# Nanobody design against SdhE

The target is the FAD assembly factor SdhE from Abyssibacter.

Target sequence: MSEARMPRGRLKWLCRRGMKEHDVLFERFLALEYDQLPEAGQDAFIRLAEMDDPEVNAIFLGRMPAPDEQIRAIVDRMVQLRG

Starting nanobody, numbered sequentially along the chain: QVQLQESGGGLVQAGGSLRLSCAASGGSFRIIALGWFRQAPGKEREFVAASDWSARDIYYADSVRGRFTISRDNAKNTVYLEMNSLKPEDTAVYYCAARGATLSLDGGGYQRTFWGQGTQVTVSS

Predicted structure:
């Protein structure tokens, strides 16, 4: 039984970023990999999704480091999935 | 600022129906999704339903799927929630929510969630 870390609908709400490139990054990762992550990885994705886009964009562009190694791993994987 | 105006709440018997509506205006934010959350006394605010601009991303909480229907009028930035087969556990303050986006060169927010004032829905047993 999975813990209700964040209901899917609320998670999808947070993943709606309003910028097509970010929407694709978040939605693709959510669809393909999120459910298979260990709890720490799921927590890291949620922490990233709760961040505002200026911080998220800065991390994706390499202008700011990820806040921790877990989020860095998630970001790197999101970029790889986009191709 | 995004402004949200809700209407349609009230008291209804179990098994009954209500229709909520919420009109949003974006100001400097583009509205990219509209939806509903609710909060019962002593509980955390929970997601109910949302619809984005594409109309392909309509999604519901499991607890309301099949009973509630979200719809929207994009020309008016208005979202509706048709609530059918209401149960006492649906009793809550229902909040309209808007996901707004704006562009910023100085690192301001690209997206934020804005909340309405809430409308009370009470379902008597």
């Amino acid at each position: 039984m999975s813990e209700a870390r964040m209901p899917r609908g609320r998670l999808k709400w947070l993943c709606r970023r309003g910028m097509k490139e970010h929407d694709v990054l978040f939605e693709r990762f959510l669809a393909l990999e999120y459910d298979q992550l260990p709890e720490a990885g799921q927590d890291a994705f949620i922490r990233l999704a709760e961040m505002d886009d200026p911080e998220v964009n800065a991390i994706f562009l390499g202008r700011m480091p990820a806040p921790d190694e877990q989020i860095r791993a998630i970001v790197d994987r999101m970029v790889q999935l986009r191709g | 600022q995004v402004q949200l105006q809700e209407s349609g709440g009230g008291l209804v018997q179990a098994g009954g129906s209500l229709r909520l509506s919420c009109a949003a205006s974006g100001g400097s934010f583009r509205i990219i999704a509209l939806g509903w959350f609710r909060q019962a006394p002593g509980k955390e605010r929970e997601f109910v339903a949302a619809s984005d601009w594409s109309a392909r991303d309509i999604y519901y909480a499991d607890s309301v799927r099949g009973r509630f229907t979200i719809s929207r009028d994009n020309a008016k930035n208005t979202v509706y929630l048709e609530m059918n087969s209401l149960k006492p556990e649906d009793t809550a303050v229902y909040y309209c929510a808007a996901r707004g986006a704006t562009l910023s060169l100085d690192g301001g927010g690209y997206q934020r969630t804005f909340w309405g004032q809430g409308t009370q829905v009470t379902v008597s047993s």

Structures and effects on binding were all predicted computationally, and none was measured.

## Candidate 1: Gly107 to Val

Changing Gly107 to Val in the binder's CDR3 left predicted binding essentially unchanged. The glycine had no consistent contact with the target, so there was little to lose directly. The variant could not be placed reliably, leaving the valine's role uncertain, and the starting design remained the current lead.

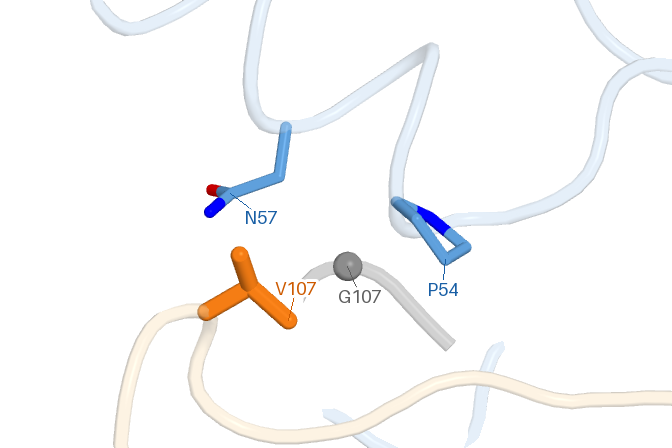
Gly107 (gray) to Val (orange) near target Pro54 and Asn57 (blue), with the variant laid onto the earlier design's pose. Here and below, any dashes link polar atoms that lie close in one sampled model; only those that persist from model to model count as bonds in the text.

## Candidate 2: Leu34 to Pro

Leu34 to Pro, in CDR1, brought a predicted loss and was dropped. The leucine only grazed target Trp13, and the variant had no dependable docking position. This residue usually faces a nanobody's core, where proline could disturb the strand supporting the binding surface.

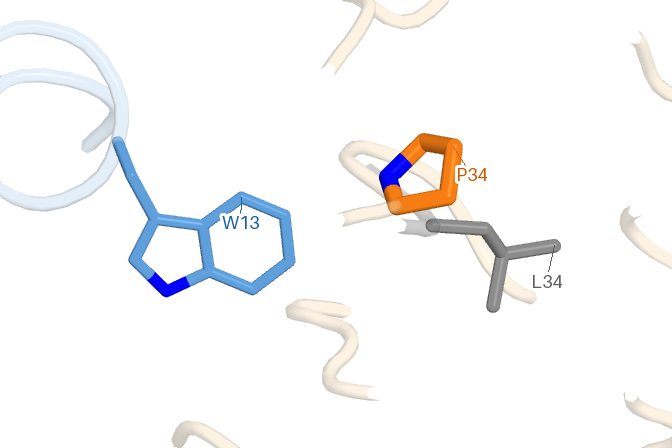
Leu34 to Pro beside target Trp13, with the variant laid onto the earlier design's pose.

## Candidate 3: Ile32 to Leu

Ile32 to Leu, also in CDR1, gave a predicted gain and became the current lead. Isoleucine had rested against target Arg16 and Gly18, and leucine added Arg17. Moving the branch one carbon outward probably let the side chain follow this target loop more closely. Binder Gln111 also gained a hydrogen bond to target Asp53.

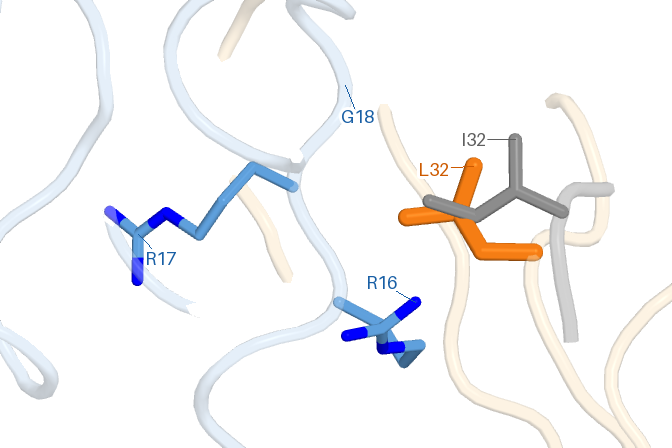
Ile32 to Leu with target Arg16, Arg17 and Gly18.

## Candidate 4: Leu34 to Tyr and Gly108 to Ser

Pairing Leu34 to Tyr in CDR1 with Gly108 to Ser in CDR3 caused a large predicted loss. In the current lead, Leu34 brushed target Trp13 and Gly108 brushed target Met19 and Asp53. The variant's placement was unreliable. Tyrosine may have crowded the core, or serine restricted the loop, but their effects could not be separated. Neither was kept.

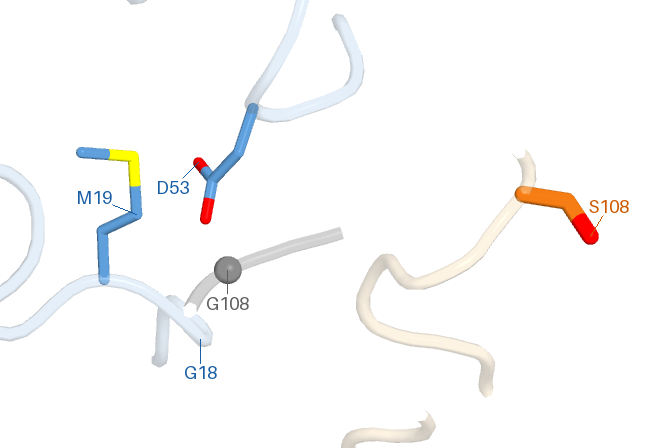
Gly108 to Ser near target Gly18, Met19 and Asp53, with the variant laid onto the earlier design's pose.

## Candidate 5: Tyr59 to Trp

A predicted gain followed Tyr59 to Trp in CDR2, making this the current lead. Tyrosine had lain against Gly9 and Lys12 of a target helix. Tryptophan kept those contacts, reached target Trp13 and Arg16, and hydrogen-bonded to the Gly9 backbone. A broad ring with its own donor seems well suited to the helix surface that glycine leaves exposed.

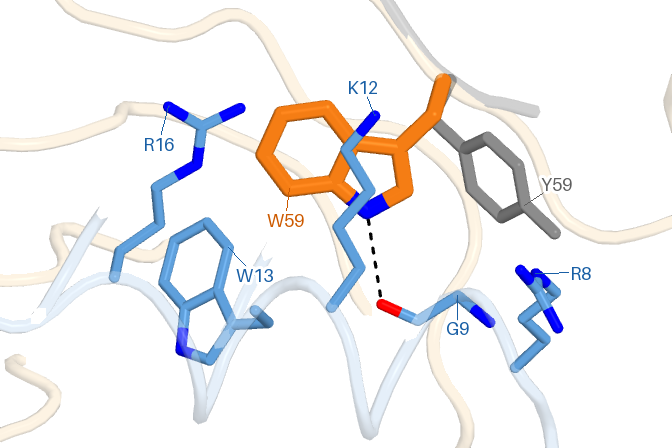
Tyr59 to Trp with target Arg8, Gly9, Lys12, Trp13 and Arg16.

## Candidate 6: Gly107 to Ala

Gly107 to Ala in CDR3 made no appreciable difference to predicted binding and was not adopted. In the current lead, the glycine skimmed target Met19, while alanine made no lasting contact. Together with the valine result, this suggested that the position contributed little to the interface.

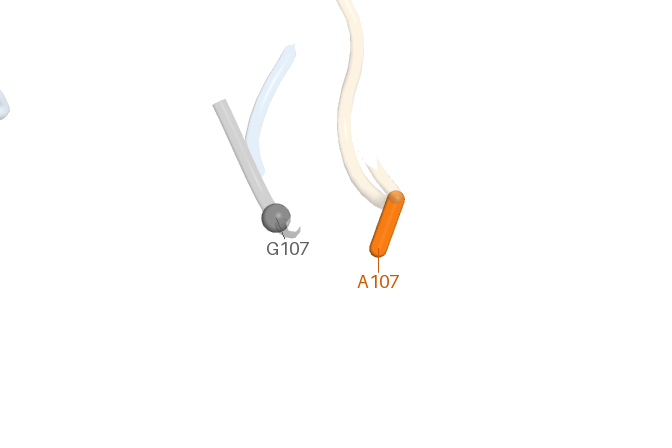
Gly107 to Ala, with the old binder laid onto the new pose and no target residue close enough to be drawn.

## Candidate 7: Leu34 to Ile

Leu34 to Ile in CDR1 produced a large predicted loss and was discarded. Both residues merely grazed target Trp13, so the local contact did not explain it.

Elsewhere, binder Asp57 lost its salt bridge to target Arg16, and backbone hydrogen bonds disappeared from binder Trp59 to target Gly9 and from binder Gly109 to target Asp53. Binder Gln111 gained one to the backbone of target Met51. Such scattered effects suggested that altered core packing had shifted the binding surface.

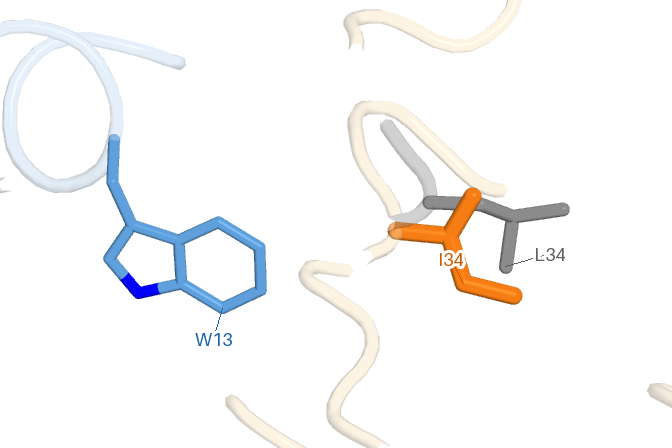
Leu34 to Ile beside target Trp13.

## Candidate 8: Leu32 to Pro

With Leu32 to Pro in CDR1, the prediction was a loss, and leucine stayed. It had spanned target Arg16, Arg17 and Gly18, whereas proline touched only Gly18. The compact ring apparently lacked the reach to cover this loop, and a new contact between binder Arg99 and target Arg16 did not compensate.

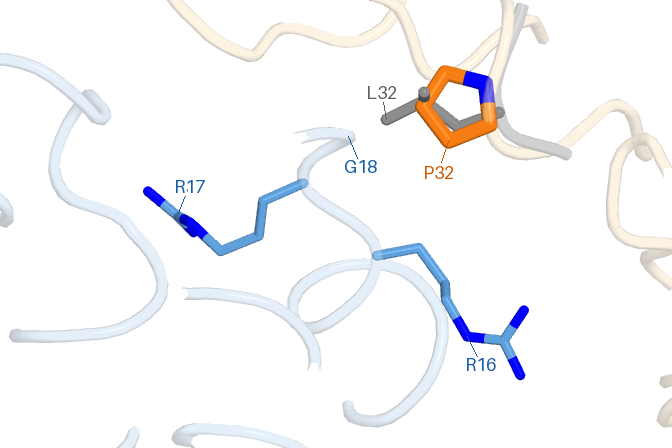
Leu32 to Pro with target Arg16, Arg17 and Gly18.

## Candidate 9: Thr113 to Val

Thr113 to Val in CDR3 was rejected with a large predicted loss. Threonine both leaned against target Trp13 and hydrogen-bonded to it, while the variant found no trustworthy binding position. Valine has nearly the same shape but replaces the hydroxyl with a methyl, which pointed to the hydrogen bond as the important feature.

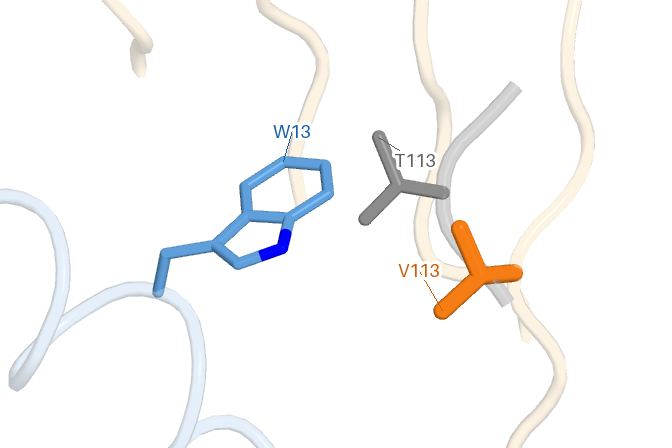
Thr113 to Val beside target Trp13.

## Candidate 10: Trp59 to Leu

Changing Trp59 to Leu in CDR2 led to a large predicted loss, so tryptophan was retained. Leucine still met target Gly9 and Lys12, but gave up Trp13, Arg16 and the hydrogen bond to the Gly9 backbone. Binder Gln111 also lost its bond to the backbone of target Arg17. Hydrophobicity alone seemed insufficient without the ring's breadth and donor.

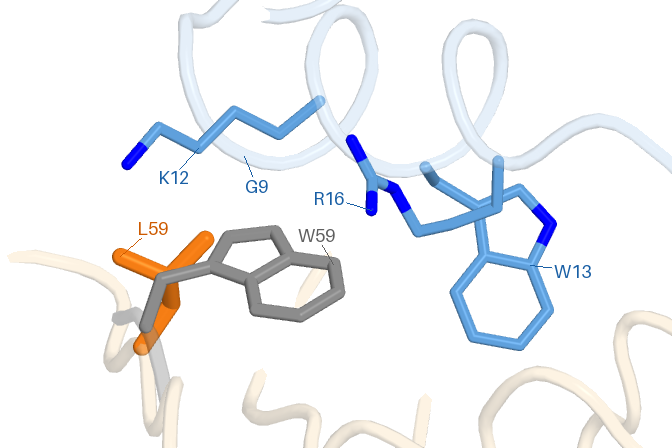
Trp59 to Leu with target Gly9, Lys12, Trp13 and Arg16.

## Candidate 11: Leu34 to Val and Trp59 to Tyr

Leu34 to Val in CDR1, combined with Trp59 to Tyr in CDR2, showed a large predicted loss and went no further. No reliable complex emerged. Returning to tyrosine undid the earlier gain against the target's Gly9 helix, and valine introduced the same early branching as Ile34 near target Trp13. Both plausibly contributed, in unknown shares.

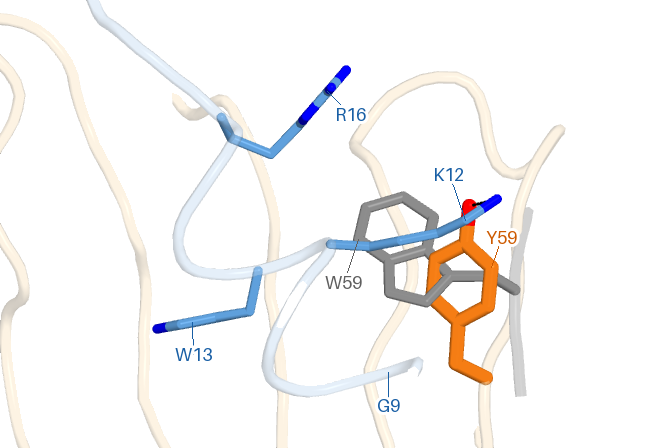
Trp59 to Tyr with target Gly9, Lys12, Trp13 and Arg16.

## Candidate 12: Arg30 to Asp and Ala101 to Tyr

Arg30 to Asp in CDR1 and Ala101 to Tyr in CDR3 together gave a predicted loss, leaving the current lead in place. Arginine had touched target Gly18 and hydrogen-bonded to its backbone, but the shorter aspartate made no persistent contact. Tyrosine settled against target Gly18 and Met19, where alanine had only brushed Arg17.

Binder Gly109 and Gln111 lost their hydrogen bonds to target Asp53, and Gln111 traded the backbone of target Arg17 for that of Met51. The new ring may have displaced CDR3, though either change could have been responsible for the loss.

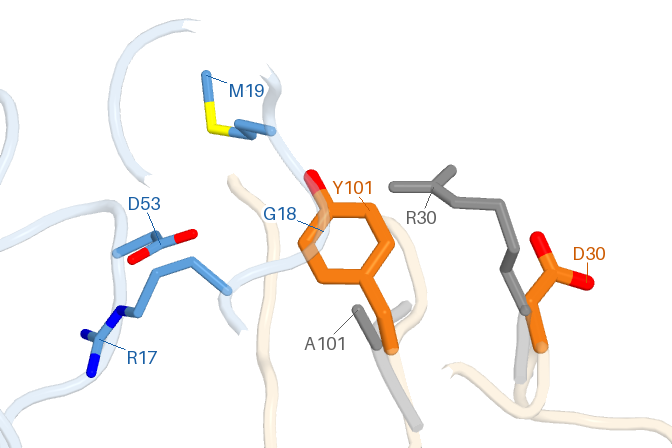
Ala101 to Tyr and Arg30 to Asp with target Arg17, Gly18, Met19 and Asp53.

## Candidate 13: Ala97 to Tyr

For Ala97 to Tyr, at the base of CDR3, the predicted loss was large, and alanine was kept. Its methyl sat directly against target Trp13. The variant could not be docked with confidence, plausibly because tyrosine filled the space that the target's ring needed.

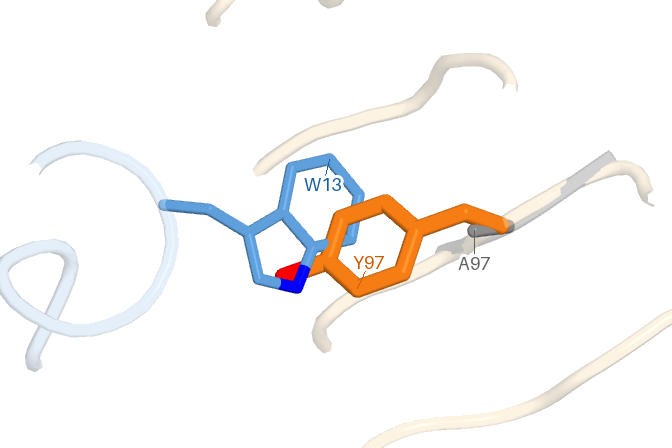
Ala97 to Tyr beside target Trp13, with the variant laid onto the earlier design's pose.

## Candidate 14: Arg99 to Glu and Tyr110 to Thr

The CDR3 pair Arg99 to Glu and Tyr110 to Thr yielded a predicted loss and was set aside. Although close to the like-charged target Arg17, Arg99 had hydrogen-bonded to the backbones of target Trp13, Leu14 and Arg16. Glutamate cannot donate to backbone carbonyls, and it touched and bonded only to Trp13.

Tyr110 had covered target Asp52 and Pro54, while threonine just reached Asp52. Links from binder Asp57, Gly109 and Gln111 to target Arg16, Asp53 and Arg17, respectively, also vanished. Since both changes removed contacts, neither could be singled out.

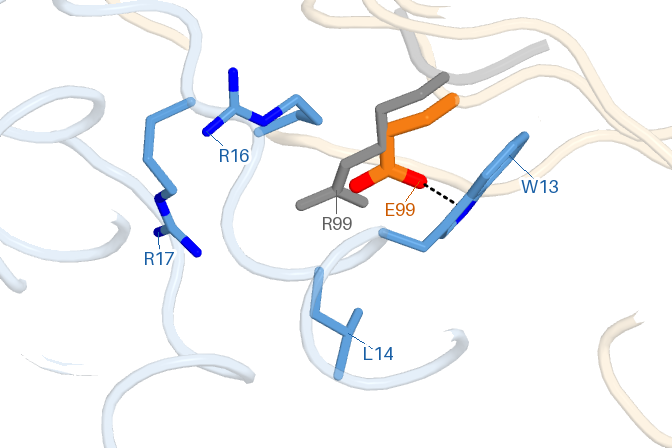
Arg99 to Glu with target Trp13, Leu14, Arg16 and Arg17.

## Candidate 15: Ala33 to Thr

A predicted loss came with Ala33 to Thr in CDR1, which was not carried forward. Both residues contacted target Trp13, but neighbouring binder Leu32 lost target Arg16 and Arg17, and binder Gly109 lost its backbone bond to target Asp53. A hydroxyl beside the target's ring may have been poorly accommodated, unsettling nearby packing.

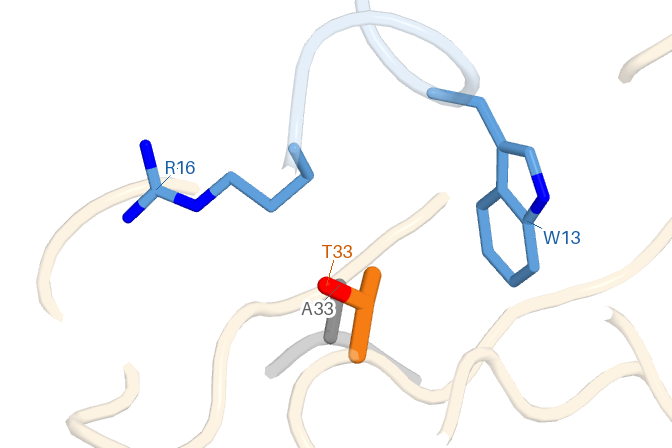
Ala33 to Thr with target Trp13 and Arg16.

## Candidate 16: Ala33 to Val

Ala33 to Val in CDR1 was about neutral for predicted binding, and the current lead stood. Valine kept the contact with target Trp13 and added Arg16, but binder Leu32 lost Arg16 in exchange. Because valine resembles threonine in shape, the previous loss probably reflected polarity more than bulk.

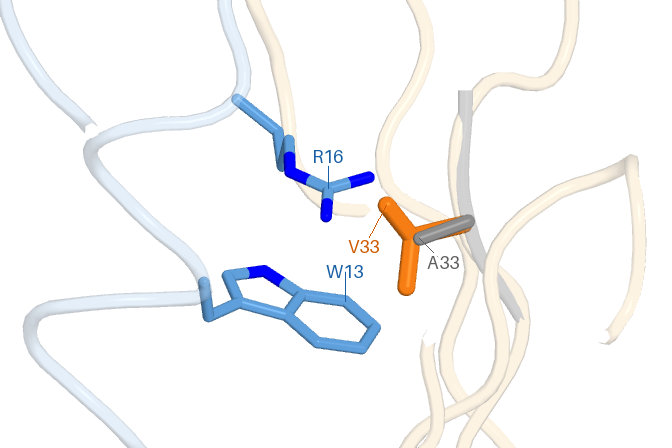
Ala33 to Val with target Trp13 and Arg16.

## Candidate 17: Gln111 to Met and Thr113 to Asp

Predicted binding held about level with Gln111 to Met and Thr113 to Asp in CDR3, and neither was adopted. Methionine lacked glutamine's side-chain hydrogen bonds, but still lay against target Arg17 and Asp53 and bonded to Asp53 through its own backbone. Aspartate gave up threonine's packing against target Trp13 while preserving the hydrogen bond.

Binder Leu32 lost target Gly18, and binder Asp57 and Trp59 lost their links to target Arg16. The contrast with Val113 supported a need for a hydrogen-bonding group there, although the paired changes could have offset each other.

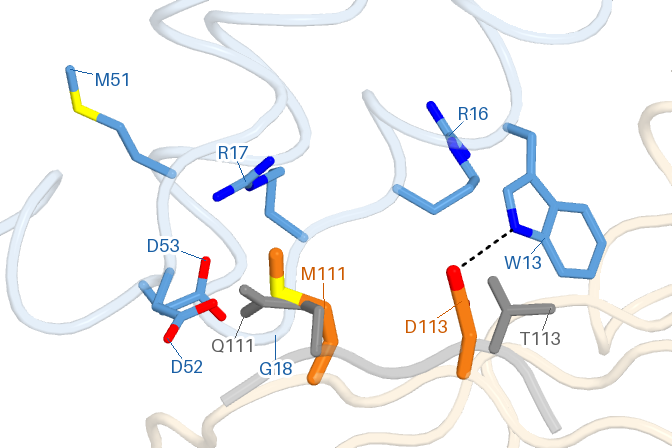
Gln111 to Met and Thr113 to Asp with target Trp13, Arg16, Arg17, Gly18, Met51, Asp52 and Asp53.

## Candidate 18: Leu32 to Gln and Leu34 to Trp

Leu32 to Gln with Leu34 to Trp, both in CDR1, resulted in a large predicted loss and was abandoned. The complex was too uncertain to interpret. Glutamine put a polar group where leucine had covered target Arg16 to Gly18, and tryptophan added bulk at a position that had tolerated no change so far. Either could have done the damage.

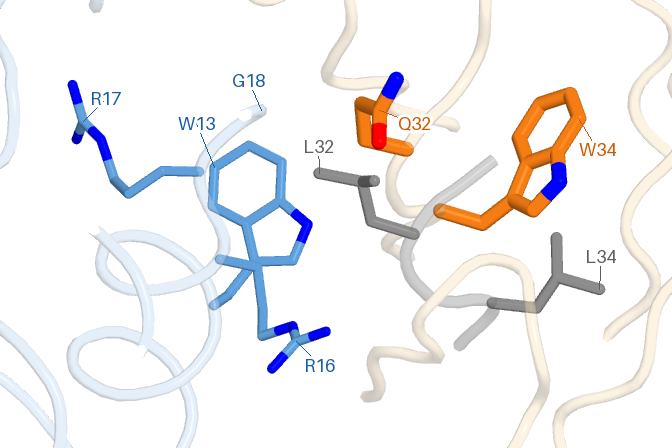
Leu32 to Gln and Leu34 to Trp with target Trp13, Arg16, Arg17 and Gly18.

## Candidate 19: Ala33 to Leu and Ala55 to Arg

Ala33 to Leu in CDR1 and Ala55 to Arg in CDR2 delivered a predicted gain and became the current lead. Leucine extended alanine's contact with target Trp13 to Arg16. Ala55 had made no regular contact, but arginine lay against target Asp23 and formed salt bridges with Asp23 and Glu27, despite the nearby positive Arg16.

Binder Asp57 lost its salt bridge to target Arg16 but also escaped its proximity to the like-charged Glu27, and binder Trp59 let go of Arg16. Val33 had reached the same residues as leucine without benefit, hinting that the new salt bridges mattered, but neither change was tested alone.

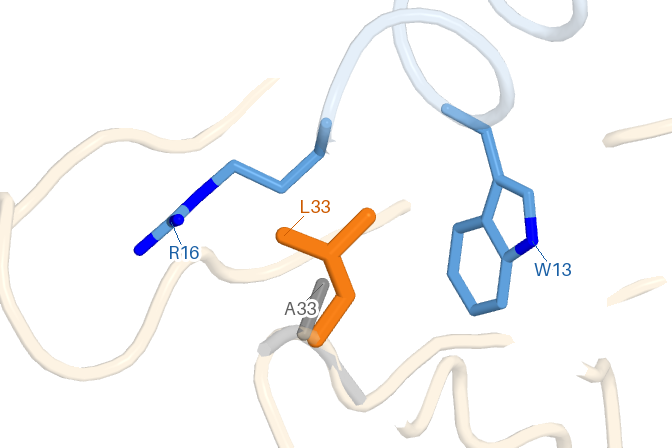
Ala33 to Leu with target Trp13 and Arg16.

## The final design

The best design carried Ile32 to Leu, Ala33 to Leu, Ala55 to Arg and Tyr59 to Trp. It showed a large predicted gain over the start, with a moderately confident modelled interface.

Final sequence: QVQLQESGGGLVQAGGSLRLSCAASGGSFRILLLGWFRQAPGKEREFVAASDWSRRDIWYADSVRGRFTISRDNAKNTVYLEMNSLKPEDTAVYYCAARGATLSLDGGGYQRTFWGQGTQVTVSS

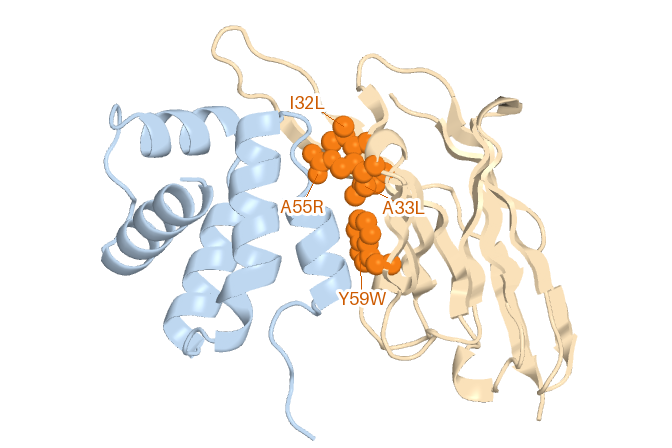
The whole final complex, with the target pale blue, the binder pale orange and side chains that differ from the start as orange spheres.

## What this target wants from a binder

The predictions favored a mostly nonpolar pocket around target Trp13, lined by binder Leu33, Phe37, Ala50 and a small residue at 97, with a hydrogen-bonding partner at 113. Along the same target helix, tryptophan at binder position 59 did better than tyrosine or leucine, covering Gly9 and Lys12 and bonding to the backbone.

Around the target's Arg16 to Gly18 loop, they favored leucine at binder position 32 and retained long donors, Arg30, Arg99 and Gln111, that reached the target backbone, although these donors were only changed in pairs. Binder Gly109 and Tyr110 held the target stretch from Asp52 to Pro54. Charges were complementary at the edge, with binder Arg55 facing target Asp23 and Glu27, and binder Asp52 and Asp57 facing target Arg16 and Lys12.

The predictions argued against a bulky ring at binder position 97, proline at 32, threonine at 33 and removal of the hydrogen bond at 113. Position 107 offered no gain. They also favored leaving binder Leu34 alone: it hardly met the target, yet every candidate that replaced it showed a predicted loss.